A glutamate on a loop of the target stands out at this site, where it meets both an arginine and a tyrosine of the binder beside a largely nonpolar stretch of β-strands. The target is annotated as DNA mismatch repair protein MutT from Streptomyces, and the binder is a nanobody (VHH). All structures and effects on binding described here are computed estimates, and none has been checked by experiment.

Target sequence: MSRPRIRVAAYVIRRREGAELLVFDHVGMADAGTQVPAGGVEPDEELSRAVLREVAEETGLLTAGVVRPVAVDERPHPRTRQPRTTTFFLLRAPEDTPDAWVHRVRGDGEDAGLTFACRFEALPLRRPLADAQDAWLGNLEL

Starting nanobody sequence: QVQLQESGGGLVQPGGSLRLSCAASGTISDDSLLGWYRQAPGKERELVASIYGRGYPLYAESVEGRFTISRDNVKNTLYLQMNSLKPEDTAMYYCRDITSQSWGQGTQVTVSS

Residues are numbered sequentially along each chain, without an antibody numbering scheme. The glutamate is target E74, which forms a salt bridge with binder R96 and a hydrogen bond with binder Y37. On the neighboring strands, binder L33 and L47 rest against target V72, Y52 against P69 and F89, Y56 against R68 and P69, L58 against V70 and A71, and I98 against T85. At the edges, binder D31 hydrogen-bonds to the target helix carrying L47 and S48, while binder Q101 lies along target R3, P4 and I6.

All mutations are in the binder. Each mutant is built on and compared with the working design, the best sequence up to that point, which is initially the starting nanobody.

S100T, in CDR3, leaves the predicted stability of the complex about the same. Serine only grazes target R3, and so does threonine, so the added methyl group appears to find nothing to engage.

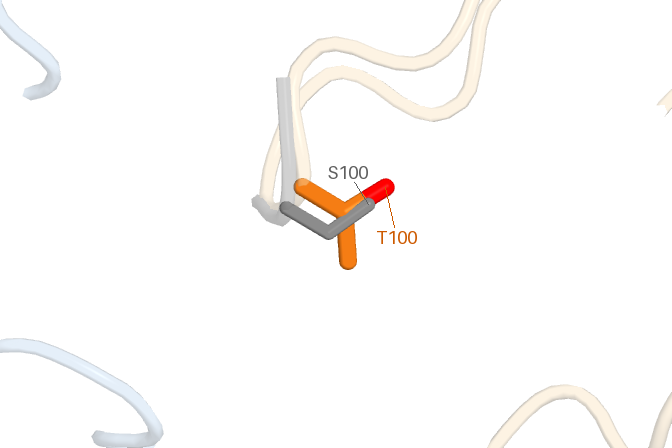
Close-up of S100T, with the old side chain gray and the new one orange; target residues, blue in the close-ups, are too distant to be drawn here. In every panel, a dashed line is a polar contact in that particular model; a bond that most other predictions lack is treated as absent in the text.

With S29K in CDR1, the nanobody is about as likely to bind as before, by the model. Serine skims target E46, whereas the longer lysine reaches the backbone of target D44 and hydrogen-bonds to it. Binder D31 meanwhile loses its bond to the backbone of target S48, which may offset the gain.

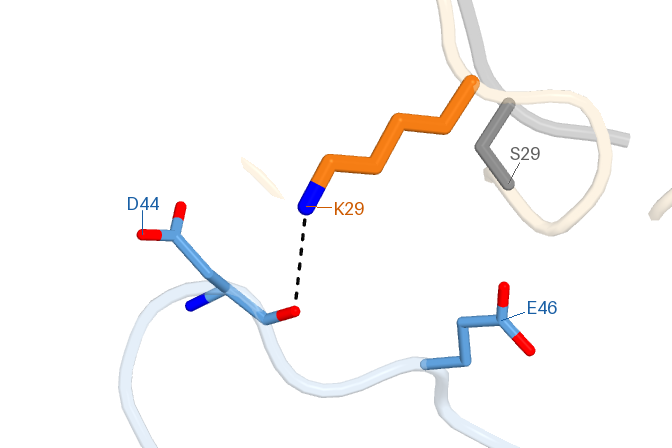
S29K shown with target D44 and E46.

Y52L in CDR2 and T99R in CDR3 together have no clear effect on predicted binding. Leucine keeps the contact with target P69 but gives up those with L47 and F89. Arginine, replacing a threonine at the fringe of the interface, lies along target D44, E46 and L47 and forms a salt bridge with E46. Binder D31 loses its bonds to the helix backbone, and L33 leaves target V72. Gains and losses may cancel, so neither mutation can be called neutral by itself.

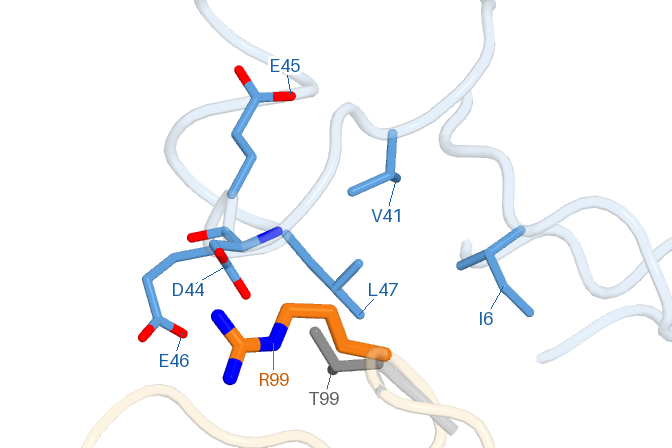
T99R shown with target I6, V41 and D44 to L47.

L58S, in CDR2, is predicted to destabilize the complex severely. Leucine covers target V70 and A71, and with serine the model can no longer place the nanobody reliably. A small polar side chain probably leaves this nonpolar stretch of strand without a partner.

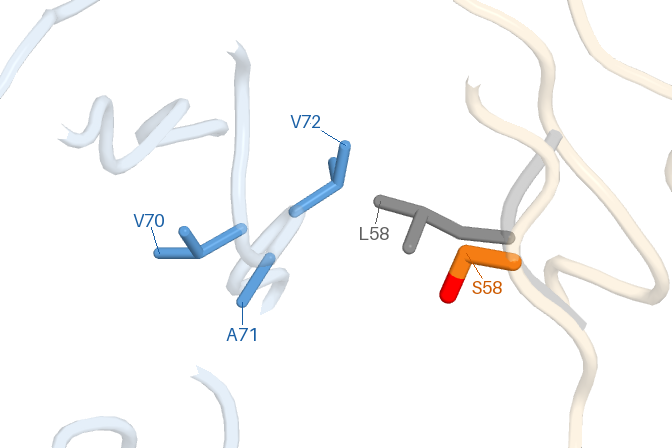
L58S shown with target V70, A71 and V72.

The CDR3 mutant I98Y is far less likely to bind, by the model. Isoleucine sits against target T85, while the tyrosine mutant has no dependable binding geometry from which to read contacts. One plausible explanation is that the long, rigid ring does not fit so near the R96 salt bridge with target E74.

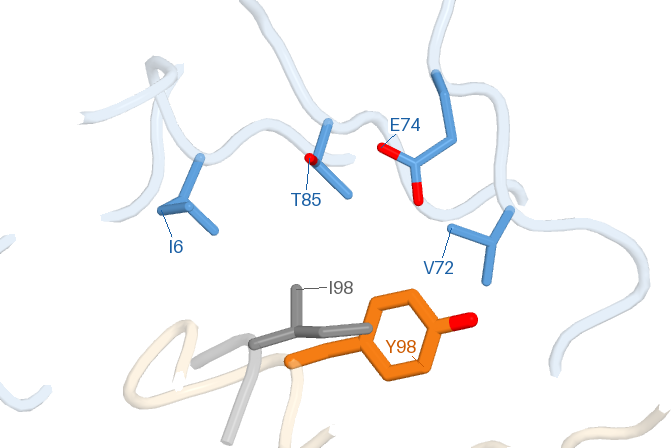
I98Y shown with target I6, V72, E74 and T85.

Combining R54E in CDR2 with Q101R in CDR3 neither stabilizes nor destabilizes the predicted complex appreciably. Position 54 makes no consistent contact with either charge. At 101, arginine keeps target I6 but trades the glutamine's hydrogen bonds to R3 and P4 for one to the backbone of V41, perhaps turning away from the like charge of R3. Binder D31 and I98 add contacts with target S48 and I6, respectively, without a net benefit.

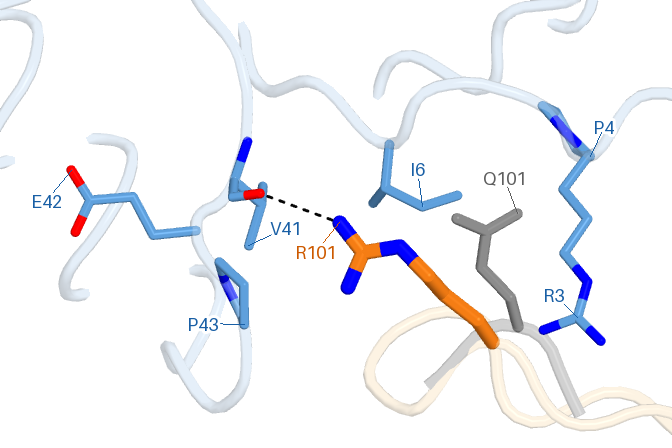
Q101R shown with target R3, P4, I6 and V41 to P43.

S50F, in CDR2, makes the nanobody less likely to bind, by the model. Serine scarcely reaches target V72, whereas phenylalanine presses against P69, A71 and V72. These new contacts do not explain the decline, although a large ring might crowd a surface that neighboring binder residues already cover.

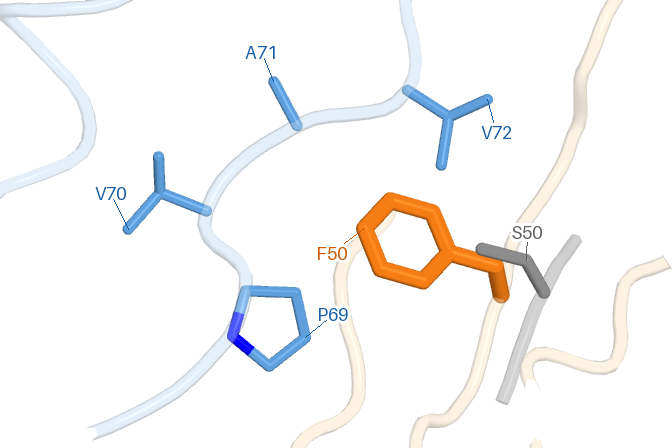
S50F shown with target P69 to V72.

Y52D is predicted to destabilize the complex. The tyrosine spans target L47, P69 and F89, of which aspartate retains only P69. Binder D31 also loses its hydrogen bonds to the target helix, and a new bond from binder Y56 to target R68 does not make up the difference. A short, charged side chain seems poorly suited to this hydrophobic patch.

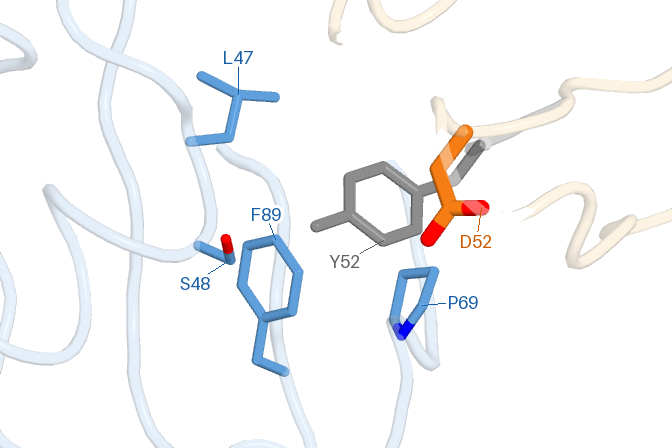
Y52D shown with target L47, S48, P69 and F89.

For S29I, the model indicates a lower likelihood of binding. Isoleucine lies against target E46, which serine only brushes, and binder D31 gains contact with target L47, but binder R96 loses its hydrogen bond to target T85. Since lysine is tolerated here, length is an unlikely cause. A branched, nonpolar group may simply be a poor neighbor for the acidic loop.

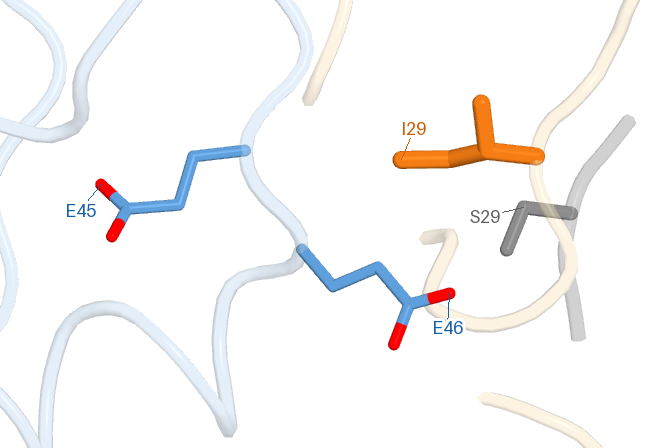
S29I shown with target E45 and E46.

Y56R, in CDR2, leaves the nanobody much less likely to bind, by the model. The tyrosine ring rests on target R68 and P69, and the arginine mutant settles into no trustworthy arrangement. The mutation removes a flat surface and brings a positive charge toward R68, either of which could be responsible.

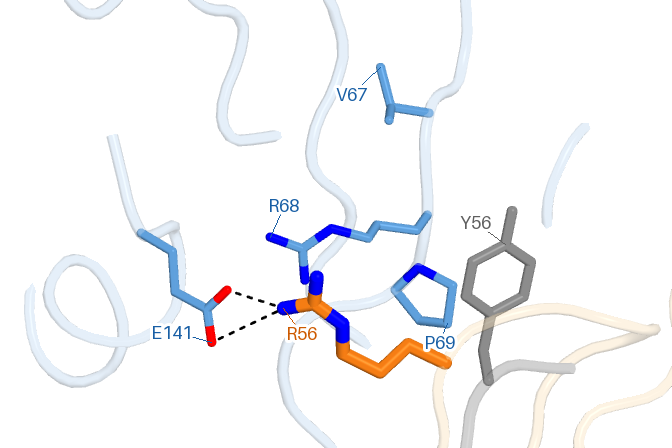
Y56R shown with target V67, R68, P69 and E141.

The CDR3 pair I98R and S102A is predicted to destabilize the complex greatly. Before mutation, I98 contacts target T85 and S102 only skirts R3; afterward, the nanobody's position is too uncertain to assign contacts. The result with I98Y makes the bulky arginine the likelier cause, but the mutations are not tested separately.

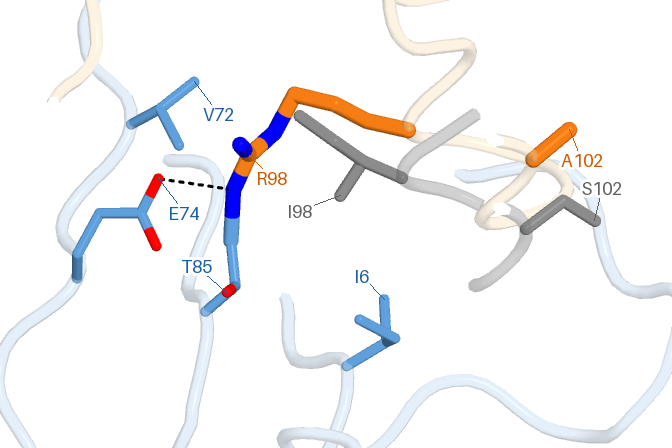
I98R and S102A shown with target I6, V72, E74 and T85.

D31E in CDR1, together with T99S, is predicted to stabilize the complex. Glutamate keeps the hydrogen bond to target S48 and remains near the like charge of E46, but it no longer presses against E46 or bonds to the helix backbone. Serine at 99 only grazes target L47, and binder I98 loses contact with T85. The contacts, mostly losses, do not explain the gain, and neither mutation can be credited alone. Both enter the working design.

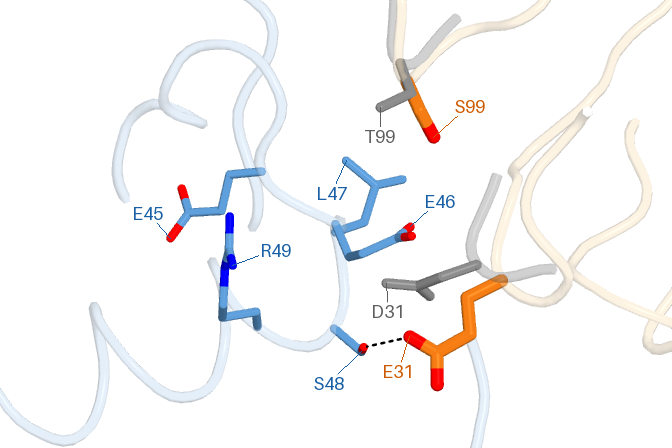
D31E and T99S shown with target E45 to R49.

Q101W yields a nanobody that is less likely to bind, by the model. Tryptophan lies across target R3, P4 and I6 but lacks the glutamine's hydrogen bond to the P4 backbone. Binder S99 gains contact with target L47, while Y56 leaves P69 and R96 loses both its salt bridge with E74 and its hydrogen bond to T85. The large ring may shift CDR3 enough to disrupt these central polar interactions.

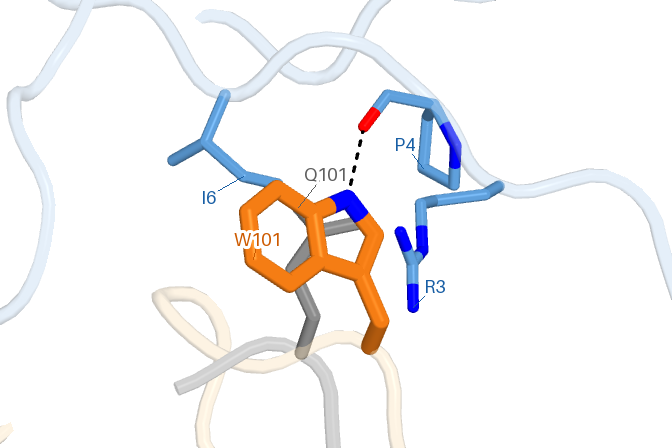
Q101W shown with target R3, P4 and I6.

When E31T is paired with Y52K, the predicted complex is strongly destabilized. In the working design, E31 bonds to target S48 and Y52 covers P69 and F89, whereas the mutant cannot be positioned with any certainty. A charge on the hydrophobic patch would echo Y52D, though the shorter side chain at 31 may also contribute.

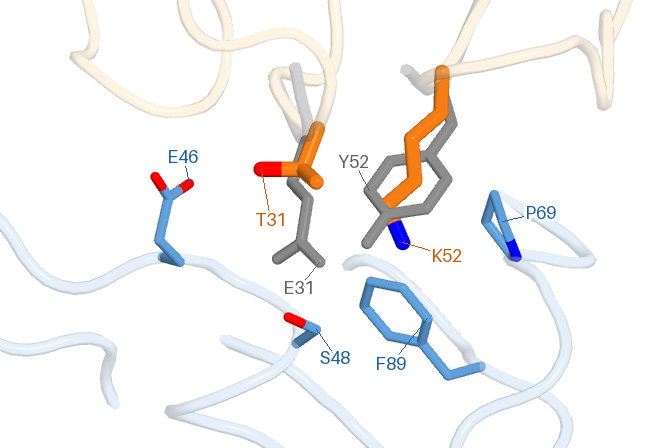
Y52K and E31T, laid onto the earlier design's pose, shown with target E46, S48, P69 and F89.

Y52W makes the nanobody more likely to bind, by the model. Tryptophan keeps target P69 and F89 and extends to R68, suggesting that a broader aromatic face suits this patch. Binder R96 gains contact with target T85 and I98 with V72, and E31 moves away from the like charge of E46. Binder L33 and Y56 give up V72 and P69, respectively. W52 joins the working design.

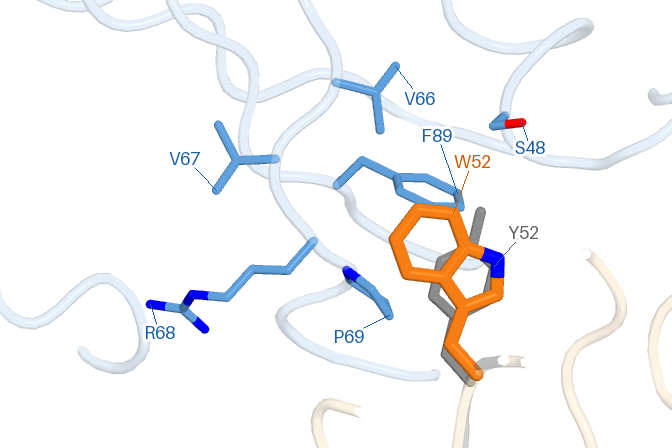
Y52W shown with target S48, V66 to P69 and F89.

Q101D is predicted to stabilize the complex. Aspartate exchanges the glutamine's hydrogen bond to the backbone of target P4 for a salt bridge with R3, while staying against P4 and I6. Binder S99 gains contact with target L47, although E31 again approaches E46. Charge complementarity is the likely benefit, as neither arginine nor tryptophan offers it at this position. The working design now includes D101.

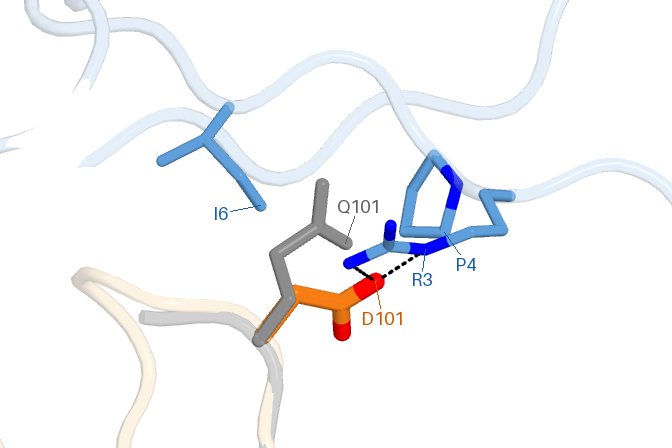
Q101D shown with target R3, P4 and I6.

A mutant carrying L33W in CDR1 and L58I is far less likely to bind, by the model. Tryptophan keeps target L47 and T87 and adds P69 and V72, while isoleucine touches the same P69, V70 and A71 as leucine. However, binder W52 loses target F89, and E31 presses against the like-charged E46. The second tryptophan may displace the first, but a cost from the differently branched isoleucine cannot be excluded.

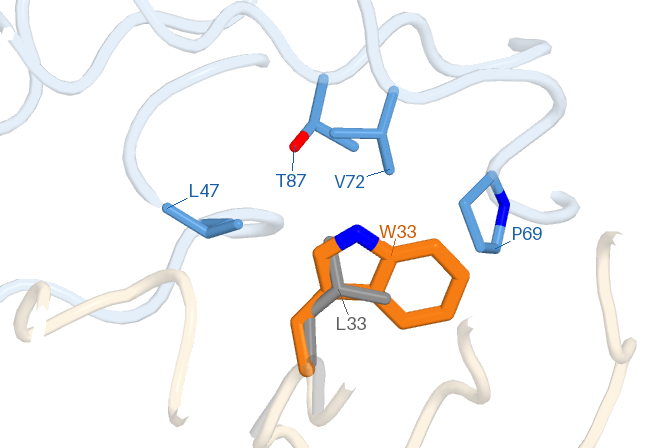
L33W shown with target L47, P69, V72 and T87.

Y56T with I98L is predicted to destabilize the complex sharply. Threonine makes no lasting contact where tyrosine rests on target R68, while leucine retains the isoleucine's contact with V72. Loss of the ring is the more visible change and agrees with Y56R, although the side-chain shape at 98 may also matter.

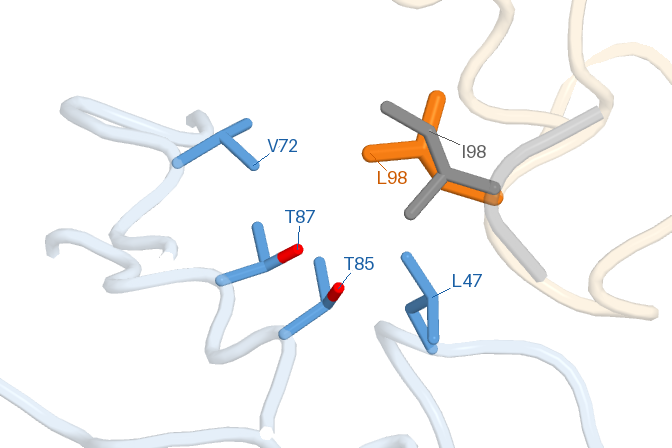
I98L shown with target L47, V72, T85 and T87.

The best design overall carries D31E, Y52W, T99S and Q101D. By the model, it is far more likely to bind than the starting nanobody, and its interface is predicted with confidence.

Final nanobody sequence: QVQLQESGGGLVQPGGSLRLSCAASGTISDESLLGWYRQAPGKERELVASIWGRGYPLYAESVEGRFTISRDNVKNTLYLQMNSLKPEDTAMYYCRDISSDSWGQGTQVTVSS

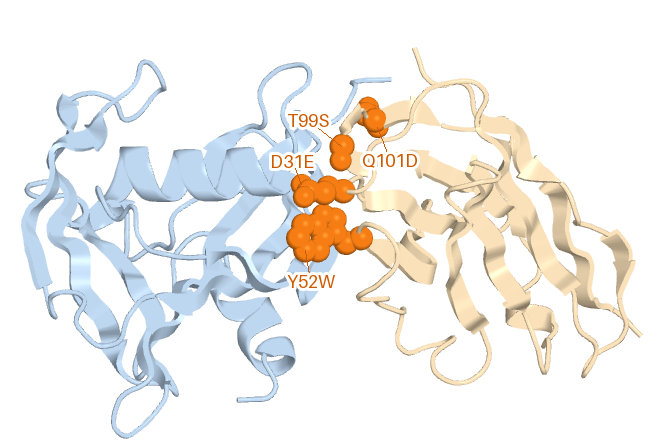
The final complex, with the target pale blue, the binder pale orange and the side chains that differ from the start shown as orange spheres.

Against this target, the predictions favor close-fitting nonpolar cover for the strands. This means a broad aromatic at binder position 52, best as tryptophan, over target R68, P69 and F89, with tyrosine at 56 against R68. Leucine at 58 covers P69 to A71, leucine at 33 meets target L47 and T87, and isoleucine at 98 meets V72. Every mutant that replaces Y56, L58 or I98 fares much worse in the model, though some carry a second mutation.

Among polar contacts, the predictions favor aspartate at binder 101 opposite target R3, and glutamate at 31 bonded to target S48, the latter supported only in combination with serine at 99. Binder R96 and Y37 engage target E74 in both the starting and final designs, but neither is tested by mutation.

The changes to avoid, by the same predictions, are charge at 52 or 56, a small polar residue at 58, isoleucine at 29, and large rings at 50, 98, 101 and possibly 33. Added bulk often touches more of this target while lowering the modeled likelihood of binding, so a new contact is best judged by what it disturbs elsewhere.